# Antibody substitutions against a Succinivibrio LexA family protein

The target is a LexA family protein from Succinivibrio.

Target sequence: MSLFLLSESTEIELIQGPLNEQDLNLFLSVKSPYTYMFRMKSDEMNDYGIFCNDIIVCRRDLAVEDGDIIIMAVNGKFLLRKFIDGREPYLLSDDRKIELAGKDIELFGVVAGIIRKGNRTINFKKKSKSK

Starting antibody Fv, numbered sequentially along each chain: VH: QVQLQESGAELVRPGASVKLSCKASGYTSITYTMNWVKQRPGQGLEWIGNILMFIGDANYNQKFKDKATLTVDKSSNTAYIQLSSPTSEDSAVYYCTRNSLKGDYWGQGTTLTVSA VL: DIQLTQSPALMSASPGEKVTMTCSASSSSRQFYWYQQKPRSSPKPWIYLISYLASGVPARFSGSGSGTSYSLTISSMEAEDAATYYCQQRGSGLSTFGGGTKLELK

Computed backbone of the complex, before any changes:
């Protein structure tokens, strides 16, 4: 008789082994003509689980919905924000609420995925660009 | 204020390639999406496709992929639509529009007439 | 592929009447718009994101949506409201227009 009822539930689940063929490019729609990839260049979205140097998979064929993370073009710059719908829609980052009134805003696409390399900082340190 | 100024009306013979333009003003950058929309006389609006002004990538409505070619001139902030082998079915007003979350900005439209 | 069906294609209303027109979509989207077009003019943004009035649009206009069904309502018809109204639904980089509803004054 084994006694294993004291174990907690599994915190992770195996979804694919090396012999199972899942194509992450298909899963993330990377090969679509509507998919663009961005590198996150700031820490303004850390509260939403998005960190500097993350690869952001953006789809331009998706309709934006309340609570989506979106890429937008504002005054010639790309920004990554959370879209909050309501009577007066607005955008969120960690420290900022951006109201839409008076802004020249374009919705560029919806974030469909985030890719982050595992932390190997000891093996690879960020270095200043050599000039 | 953002303004989209389209080229003037065109009268062409069937088969003569035609290129219409849309110049944007009131912008300090080209980081936006420009669309083209067709409207035949007395009919509705049809989205043709769009182009990313800053890199020139275009996406097309499948109906128009063999008819329309979208290009940009970044230095002049100008978008173009070229229509191949025009027929009378291509006689329409062509609008350029710029994406905006609060509804697009619209050009005044360019009337294209393809004579018999 | 998004498909939009507007109805009716043509309608008439007397001054003071309530007007409602509809647009049915094959899928739901928050990026749903209405445009007003008068003869010889470009379409104008009228209602954005289903229910918000564009700048300068009279308060008698309203927009709503439930599931894949969207409507534009005029609480009391006025002469200047005679126009063709188009719905638009889009993904961030794709777009489709409805066939239009022509509203005439009677």
């Amino acid at each position: 008789m084994s006694l294993f009822l004291l174990s907690e539930s599994t915190e992770i689940e195996l979804i694919q082994g090396p012999l199972n063929e899942q194509d992450l490019n298909l899963f993330l729609s990377v090969k679509s003509p509507y998919t663009y990839m961005f590198r996150m260049k700031s820490d303004e979205m850390n509260d939403y689980g998005i960190f500097c140097n993350d690869i952001i998979v953006c789809r331009r064929d998706l309709a934006v919905e309340d609570g989506d993370i979106i890429i937008m073009a504002v005054n010639g710059k790309f920004l990554l924000r959370k879209f909050i719908d309501g009577r007066e829609p607005y955008l969120l980052s960690d420290d900022r609420k951006i109201e839409l009134a008076g802004k020249d805003i374009e919705l560029f696409g919806v974030v469909a995925g985030i890719i982050r390399k595992g932390n190997r900082t000891i093996n690879f340190k960020k270095k200043s660009k050599s000039k | 204020q953002v303004q989209l100024q389209e080229s003037g009306a065109e009268l062409v013979r069937p088969g003569a390639s035609v290129k219409l333009s849309c110049k944007a003003s009131g912008y300090t950058s080209i980081t936006y999406t420009m669309n083209w929309v067709k409207q035949r006389p007395g009919q509705g609006l049809e989205w043709i496709g769009n182009i990313l002004m800053f890199i020139g990538d275009a996406n097309y409505n499948q109906k128009f992929k063999d008819k329309a070619t979208l290009t940009v001139d970044k230095s002049s902030n100008t978008a173009y639509i070229q229509l191949s082998s025009p027929t009378s079915e291509d006689s329409a007003v062509y609008y350029c529009t710029r994406n905006s979350l609060k509804g697009d900005y619209w050009g005044q439209g360019t009337t294209l007439t393809v004579s018999a | 592929d998004i498909q939009l069906t507007q109805s009716p294609a043509l309608m008439s209303a007397s001054p003071g009447e309530k007007v409602t027109m509809t647009c049915s979509a094959s899928s739901s989207s928050r990026q749903f718009y209405w445009y007003q077009q008068k003869p010889r003019s470009s379409p104008k943004p009228w209602i954005y994101l289903i229910s918000y009035l564009a700048s300068g649009v009279p308060a008698r206009f309203s927009g709503s949506g439930s599931g894949t069904s969207y409507s534009l309502t005029i609480s009391s018809m006025e002469a200047e409201d005679a126009a063709t109204y188009y719905c638009q639904q889009r993904g961030s980089g794709l777009s489709t227009f409805g066939g239009g509803t022509k509203l005439e004054l009677k």

All structures and binding outcomes here come from computation, not measurement.

## Light-chain G93A

Problem: Light-chain Gly93, in CDR-L3, makes a backbone hydrogen bond with target Arg60. What does G93A do?

Solution: Predicted binding is improved. Ala93 keeps the bond and packs against target Tyr34 and Arg60, so its methyl group probably fills a small gap. This variant becomes the template, the base for further substitutions.

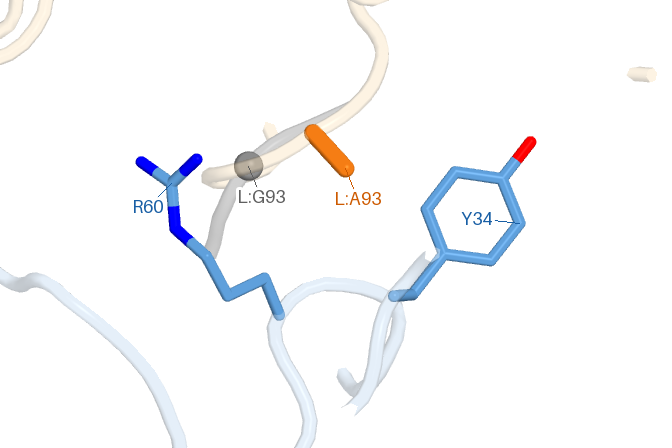
Light-chain G93A, with the old side chain gray, the new one orange, and target Tyr34 and Arg60 blue. Only one of the repeated predictions is pictured each time, with dashes for its possible hydrogen bonds; the text follows the consensus of the predictions, so the two can differ.

## Light-chain Q31L and S92A

Problem: Light-chain Gln31 touches target Leu107, while Ser92 contacts target Arg60 and hydrogen-bonds to the Leu107 and Phe108 backbone. How do Q31L and S92A fare?

Solution: The modelled interaction gets stronger. Leu31 rests on Leu107, and Ala92 packs against Arg60, Leu107 and Phe108. Nonpolar groups may suit this hydrophobic strand, though neither substitution is isolated. Both enter the template.

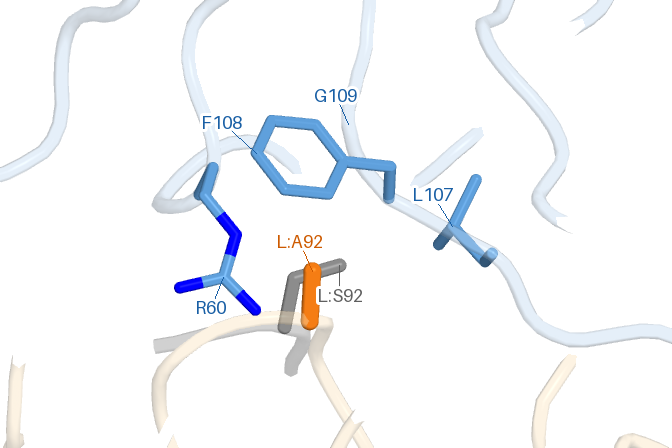
Light-chain S92A with target Arg60, Leu107, Phe108 and Gly109.

## Heavy-chain K102R

Problem: Heavy-chain Lys102, in CDR-H3, lies against target Gly102. Does K102R change anything?

Solution: Predicted binding is essentially unchanged. Arg102 hydrogen-bonds to the Gly102 backbone and reaches target Lys103 and Asp104, but these contacts may merely repay the cost of shedding water. The template stays.

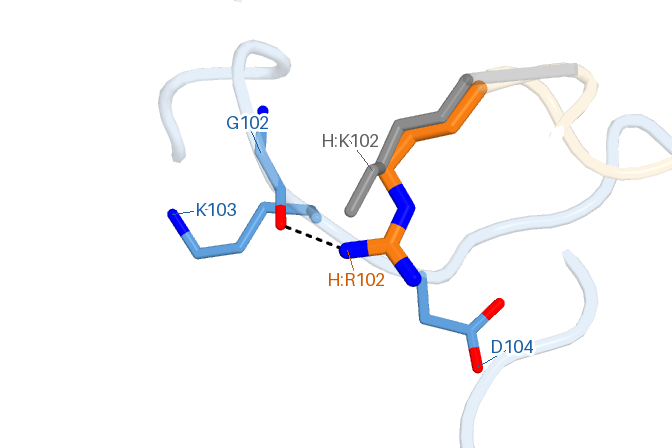
Heavy-chain K102R with target Gly102, Lys103 and Asp104.

## Heavy-chain R98N and light-chain R30E

Problem: Heavy-chain Arg98 and light-chain Arg30 form salt bridges with target Asp104 and Asp85, respectively. What follows from R98N and R30E?

Solution: This is a far poorer predicted binder, with no reliable placement on the target. Neither replacement can form those bridges, and Glu30 would probably repel Asp85.

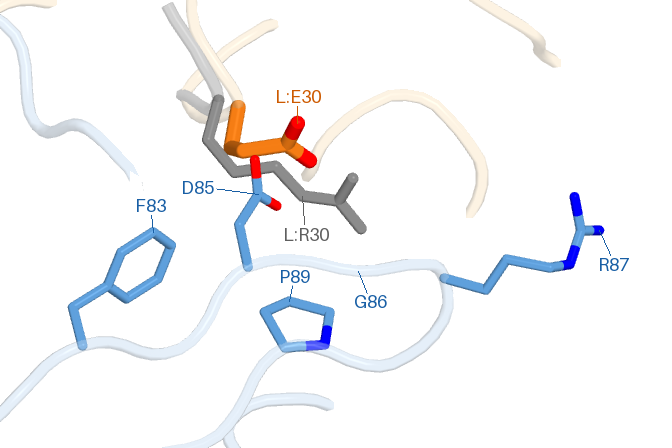
Light-chain R30E with target Phe83, Asp85, Gly86 and Pro89.

## Heavy-chain Y32N and N99R

Problem: Heavy-chain Tyr32 packs against target Ala73, Gly76 and Glu106 and hydrogen-bonds to the latter two, while Asn99 grazes target Ile105 and Glu106. What about Y32N with N99R?

Solution: Predicted binding is reduced. Asn32 retains only Ala73, and Arg99 meets Glu106 without a salt bridge. Losing the broad aromatic ring is a plausible cause, though the effects cannot be separated.

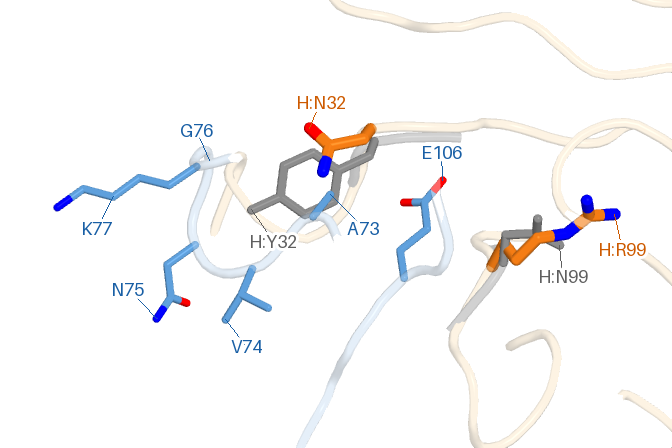
Heavy-chain Y32N and N99R with target Ala73, Gly76 and Glu106.

## Heavy-chain L52N and light-chain R30A

Problem: Heavy-chain Leu52, in CDR-H2, sits against target Tyr36, Arg60 and Phe108. Light-chain Arg30 pairs with target Asp85 and packs on Phe83 and Pro89. How do L52N and R30A compare?

Solution: The modelled interaction gets much weaker. Asn52 only skims Phe108, and heavy-chain Phe54 leaves target Phe78 and Phe108. Ala30 gains a backbone bond with target Val64 but has no salt bridge. Lost packing and lost charge probably both matter.

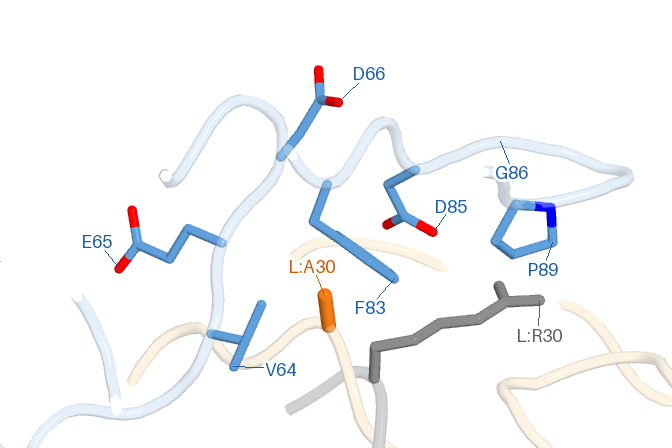
Light-chain R30A with target Val64, Phe83 and Asp85.

## Heavy-chain I30F and L52W

Problem: Heavy-chain Ile30 brushes target Gly76, and Leu52 contacts target Tyr36, Arg60 and Phe108. What do the aromatic substitutions I30F and L52W do?

Solution: The pair is predicted to be strongly deleterious. Phe30 finds no lasting contact. Trp52 touches target Tyr36, Phe78 and Phe108, while heavy-chain Phe54 loses both phenylalanines, suggesting that the bulky ring crowds out its neighbor.

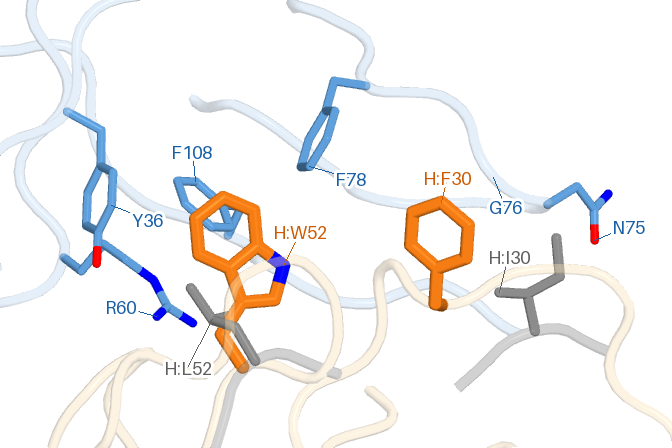
Heavy-chain L52W and I30F with target Tyr36, Gly76, Phe78 and Phe108.

## Heavy-chain I30V and light-chain L31E

Problem: Heavy-chain Ile30 just reaches target Gly76, and light-chain Leu31 rests on target Leu107. What happens with I30V and L31E?

Solution: The variant is expected to be a much weaker binder. The antibody docks differently, with Glu31 hydrogen-bonding to target Ser29 and pairing with Arg59, and Val30 making no stable contact. A charge beside Leu107 may disfavor the original arrangement.

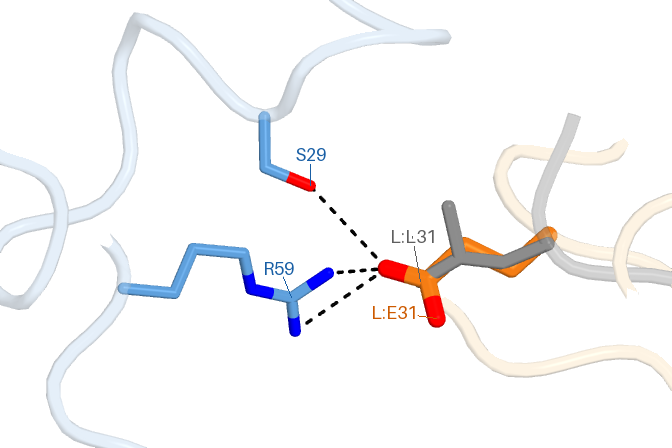
Light-chain L31E with target Ser29 and Arg59, the old binder laid onto the new pose.

## Heavy-chain L52I and light-chain A92S

Problem: Heavy-chain Leu52 and light-chain Ala92 both touch target Arg60 and Phe108. What is the effect of L52I with A92S?

Solution: The modelled interaction gets weaker. Ile52 keeps leucine's partners, but heavy-chain Phe54 loses Phe108. Ser92 hydrogen-bonds to the target backbone from Leu107 to Gly109 and stops packing on Leu107. Either isoleucine's different branching or serine's polarity could be responsible.

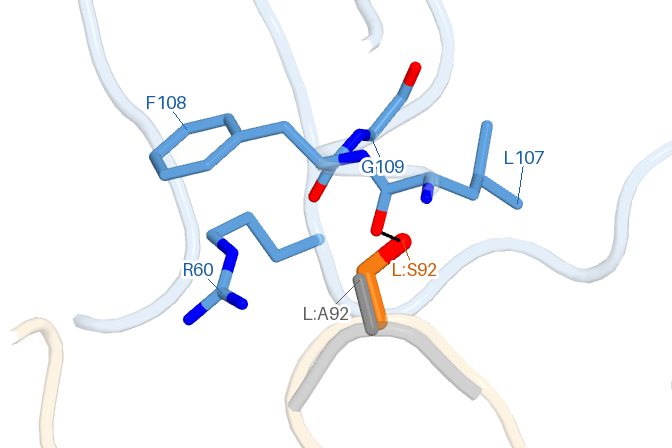
Light-chain A92S with target Arg60, Leu107, Phe108 and Gly109.

## Heavy-chain L52D

Problem: Heavy-chain Leu52 nestles among target Tyr36, Arg60 and Phe108. How does L52D fare there?

Solution: Predicted binding is sharply reduced, and no dependable complex emerges. Despite the nearby arginine, burying a carboxylate against two aromatic rings is probably too costly.

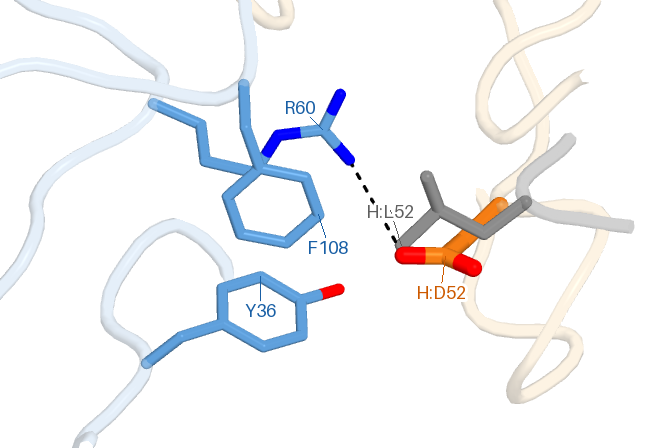
Heavy-chain L52D with target Tyr36, Arg60 and Phe108.

## Heavy-chain I55L and light-chain R30H

Problem: Heavy-chain Ile55 lightly touches target Tyr36, and light-chain Arg30 bridges to target Asp85. What do I55L and R30H bring?

Solution: The result is a poorer predicted binder. Leu55 packs on Tyr36. His30 bonds to the target's Val64 backbone and keeps only a hydrogen bond to Asp85. Histidine is shorter and mostly uncharged, so the missing salt bridge is the likelier cause.

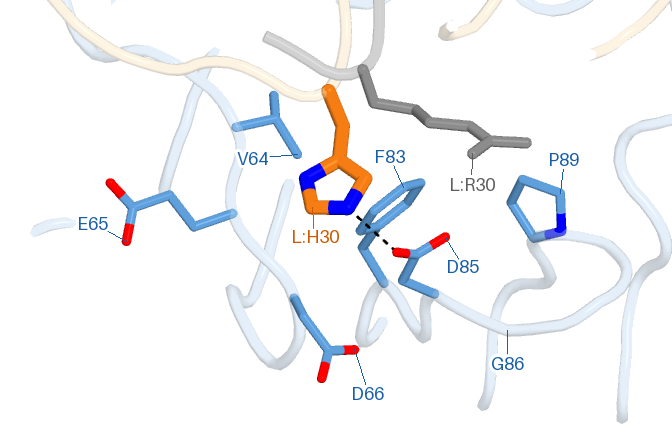
Light-chain R30H with target Val64, Phe83 and Asp85.

## Heavy-chain I30T

Problem: Heavy-chain Ile30, in CDR-H1, grazes target Gly76. Does I30T matter?

Solution: The substitution is predicted to be neutral. Thr30 has no persistent target contact, suggesting that isoleucine contributes little here. The template stays.

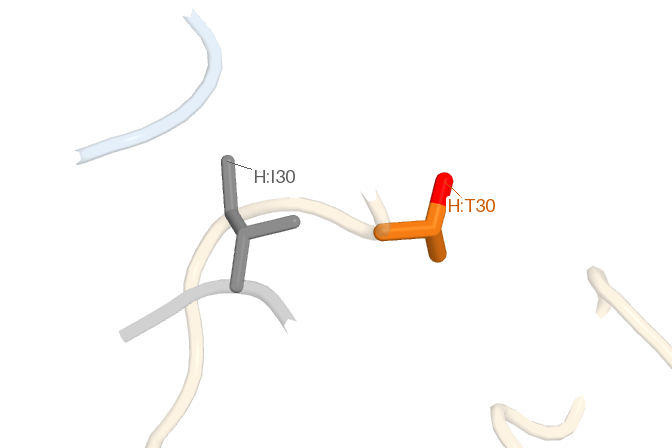
Heavy-chain I30T, the old binder laid onto the new pose, with no target residue close enough to draw.

## Light-chain S29W and A93Q

Problem: Light-chain Ser29 has no regular target partner, while Ala93 packs against target Tyr34 and Arg60. How do S29W and A93Q perform?

Solution: This variant is expected to be a weaker binder. Trp29 reaches target Ala63, and Gln93 preserves alanine's contacts, so the contacts do not explain the decline.

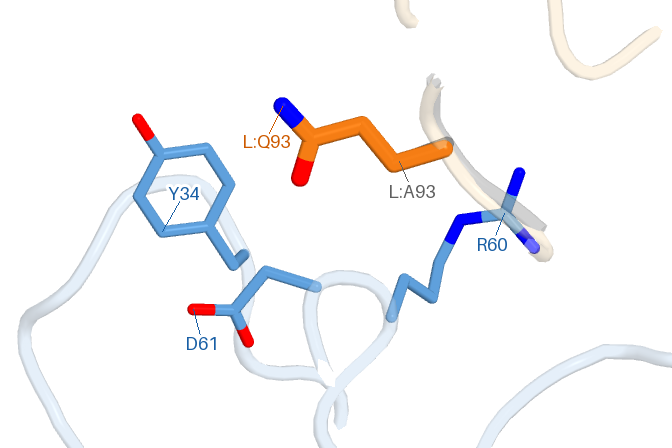
Light-chain A93Q with target Tyr34, Arg60 and Asp61.

## Heavy-chain T31N

Problem: Heavy-chain Thr31 makes marginal contact with target Glu106. What does T31N do?

Solution: The modelled interaction stays about as strong. Asn31 hydrogen-bonds to the target's Gly76 backbone and touches Phe78, but heavy-chain Phe54 loses target Phe78 and Phe108. Gains and losses may cancel, and the template is kept.

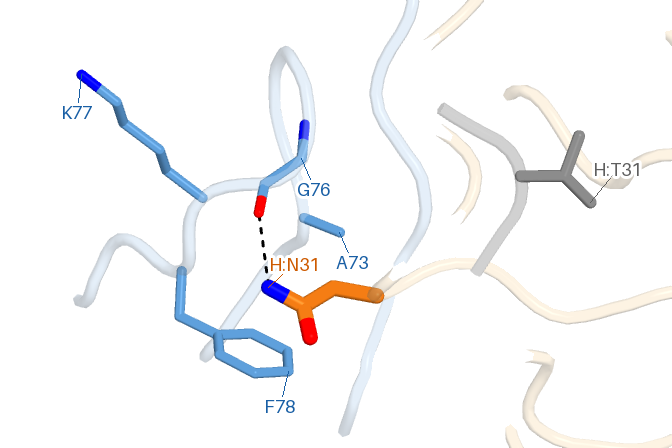
Heavy-chain T31N with target Gly76 and Phe78, the old binder laid onto the new pose.

## Heavy-chain T33Y and light-chain A93V

Problem: The backbone of heavy-chain Thr33 hydrogen-bonds to target Glu106, and light-chain Ala93 meets target Tyr34 and Arg60. What comes of T33Y with A93V?

Solution: Predicted binding is greatly reduced, and the antibody's position becomes uncertain. Either added bulk or valine's branching could disturb these close backbone contacts.

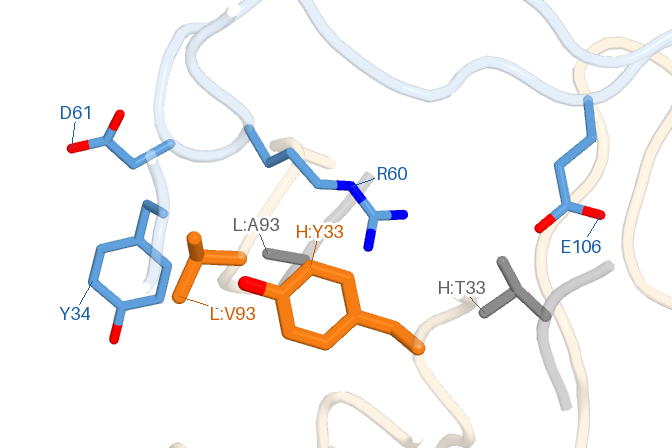
Light-chain A93V and heavy-chain T33Y with target Tyr34, Arg60 and Glu106.

## Heavy-chain K102R and light-chain G91I

Problem: Heavy-chain Lys102 touches target Gly102, while light-chain Gly91 makes no consistent contact. How does K102R fare alongside G91I?

Solution: The combination is predicted to be beneficial. Ile91 packs against target Asp61, Leu62 and Ala63, and Arg102 now forms a salt bridge with target Asp104. Since K102R alone is neutral, the new packing probably matters, though the substitutions may cooperate. Both join the template.

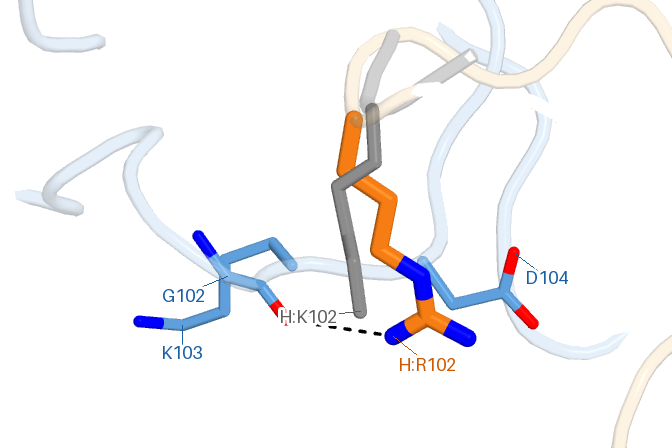
Heavy-chain K102R with target Gly102, Lys103 and Asp104.

## Heavy-chain I30S and light-chain I91V

Problem: Heavy-chain Ile30 skims target Asn75 and Gly76, and light-chain Ile91 covers target Asp61, Leu62 and Ala63. What do I30S and I91V change?

Solution: Predicted binding is about the same. Ser30 makes no stable contact, while Val91 retains all three partners, so a smaller branched side chain seems sufficient. The template stays.

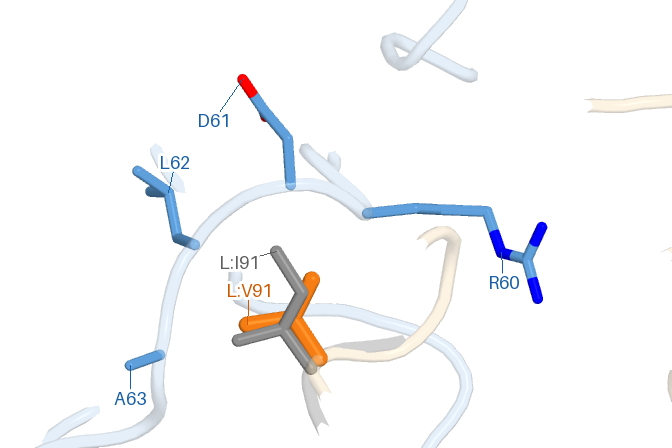
Light-chain I91V with target Asp61, Leu62 and Ala63.

## The final design and what the target wants

The best design carries heavy-chain K102R and light-chain Q31L, G91I, S92A and G93A. It is a far better predicted binder than the starting antibody, with a confidently modelled interface.

Final sequence: VH: QVQLQESGAELVRPGASVKLSCKASGYTSITYTMNWVKQRPGQGLEWIGNILMFIGDANYNQKFKDKATLTVDKSSNTAYIQLSSPTSEDSAVYYCTRNSLRGDYWGQGTTLTVSA VL: DIQLTQSPALMSASPGEKVTMTCSASSSSRLFYWYQQKPRSSPKPWIYLISYLASGVPARFSGSGSGTSYSLTISSMEAEDAATYYCQQRIAALSTFGGGTKLELK

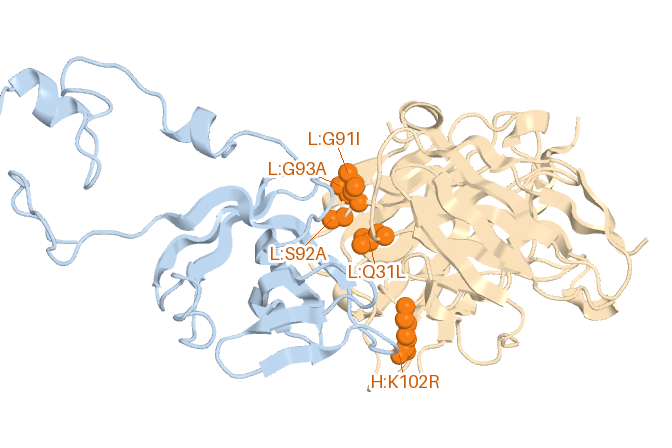
The final complex, with the target pale blue, the binder pale orange and side chains that differ from the start as orange spheres.

The predictions favor well-fitted nonpolar side chains around target Tyr36, Phe78, Leu107 and Phe108: heavy-chain Leu52 and Phe54, and light-chain Leu31. Along the target loop from Arg60 to Ala63, they favor light-chain isoleucine or valine at 91 and alanine at 92 and 93.

They also favor positive charge facing the target's aspartates, with light-chain Arg30 at Asp85 and heavy-chain Arg98 and Arg102 at Asp104. Heavy-chain Tyr32 and Thr33 supply packing and hydrogen bonds around target Gly76 and Glu106, while heavy-chain position 30 tolerates small polar residues.

The clearest thing to avoid is charge at heavy-chain 52. Paired substitutions also caution against other replacements there, losing heavy-chain Tyr32, Arg98 or light-chain Arg30, acid at light-chain 31, and extra bulk at heavy-chain 33 or light-chain 93.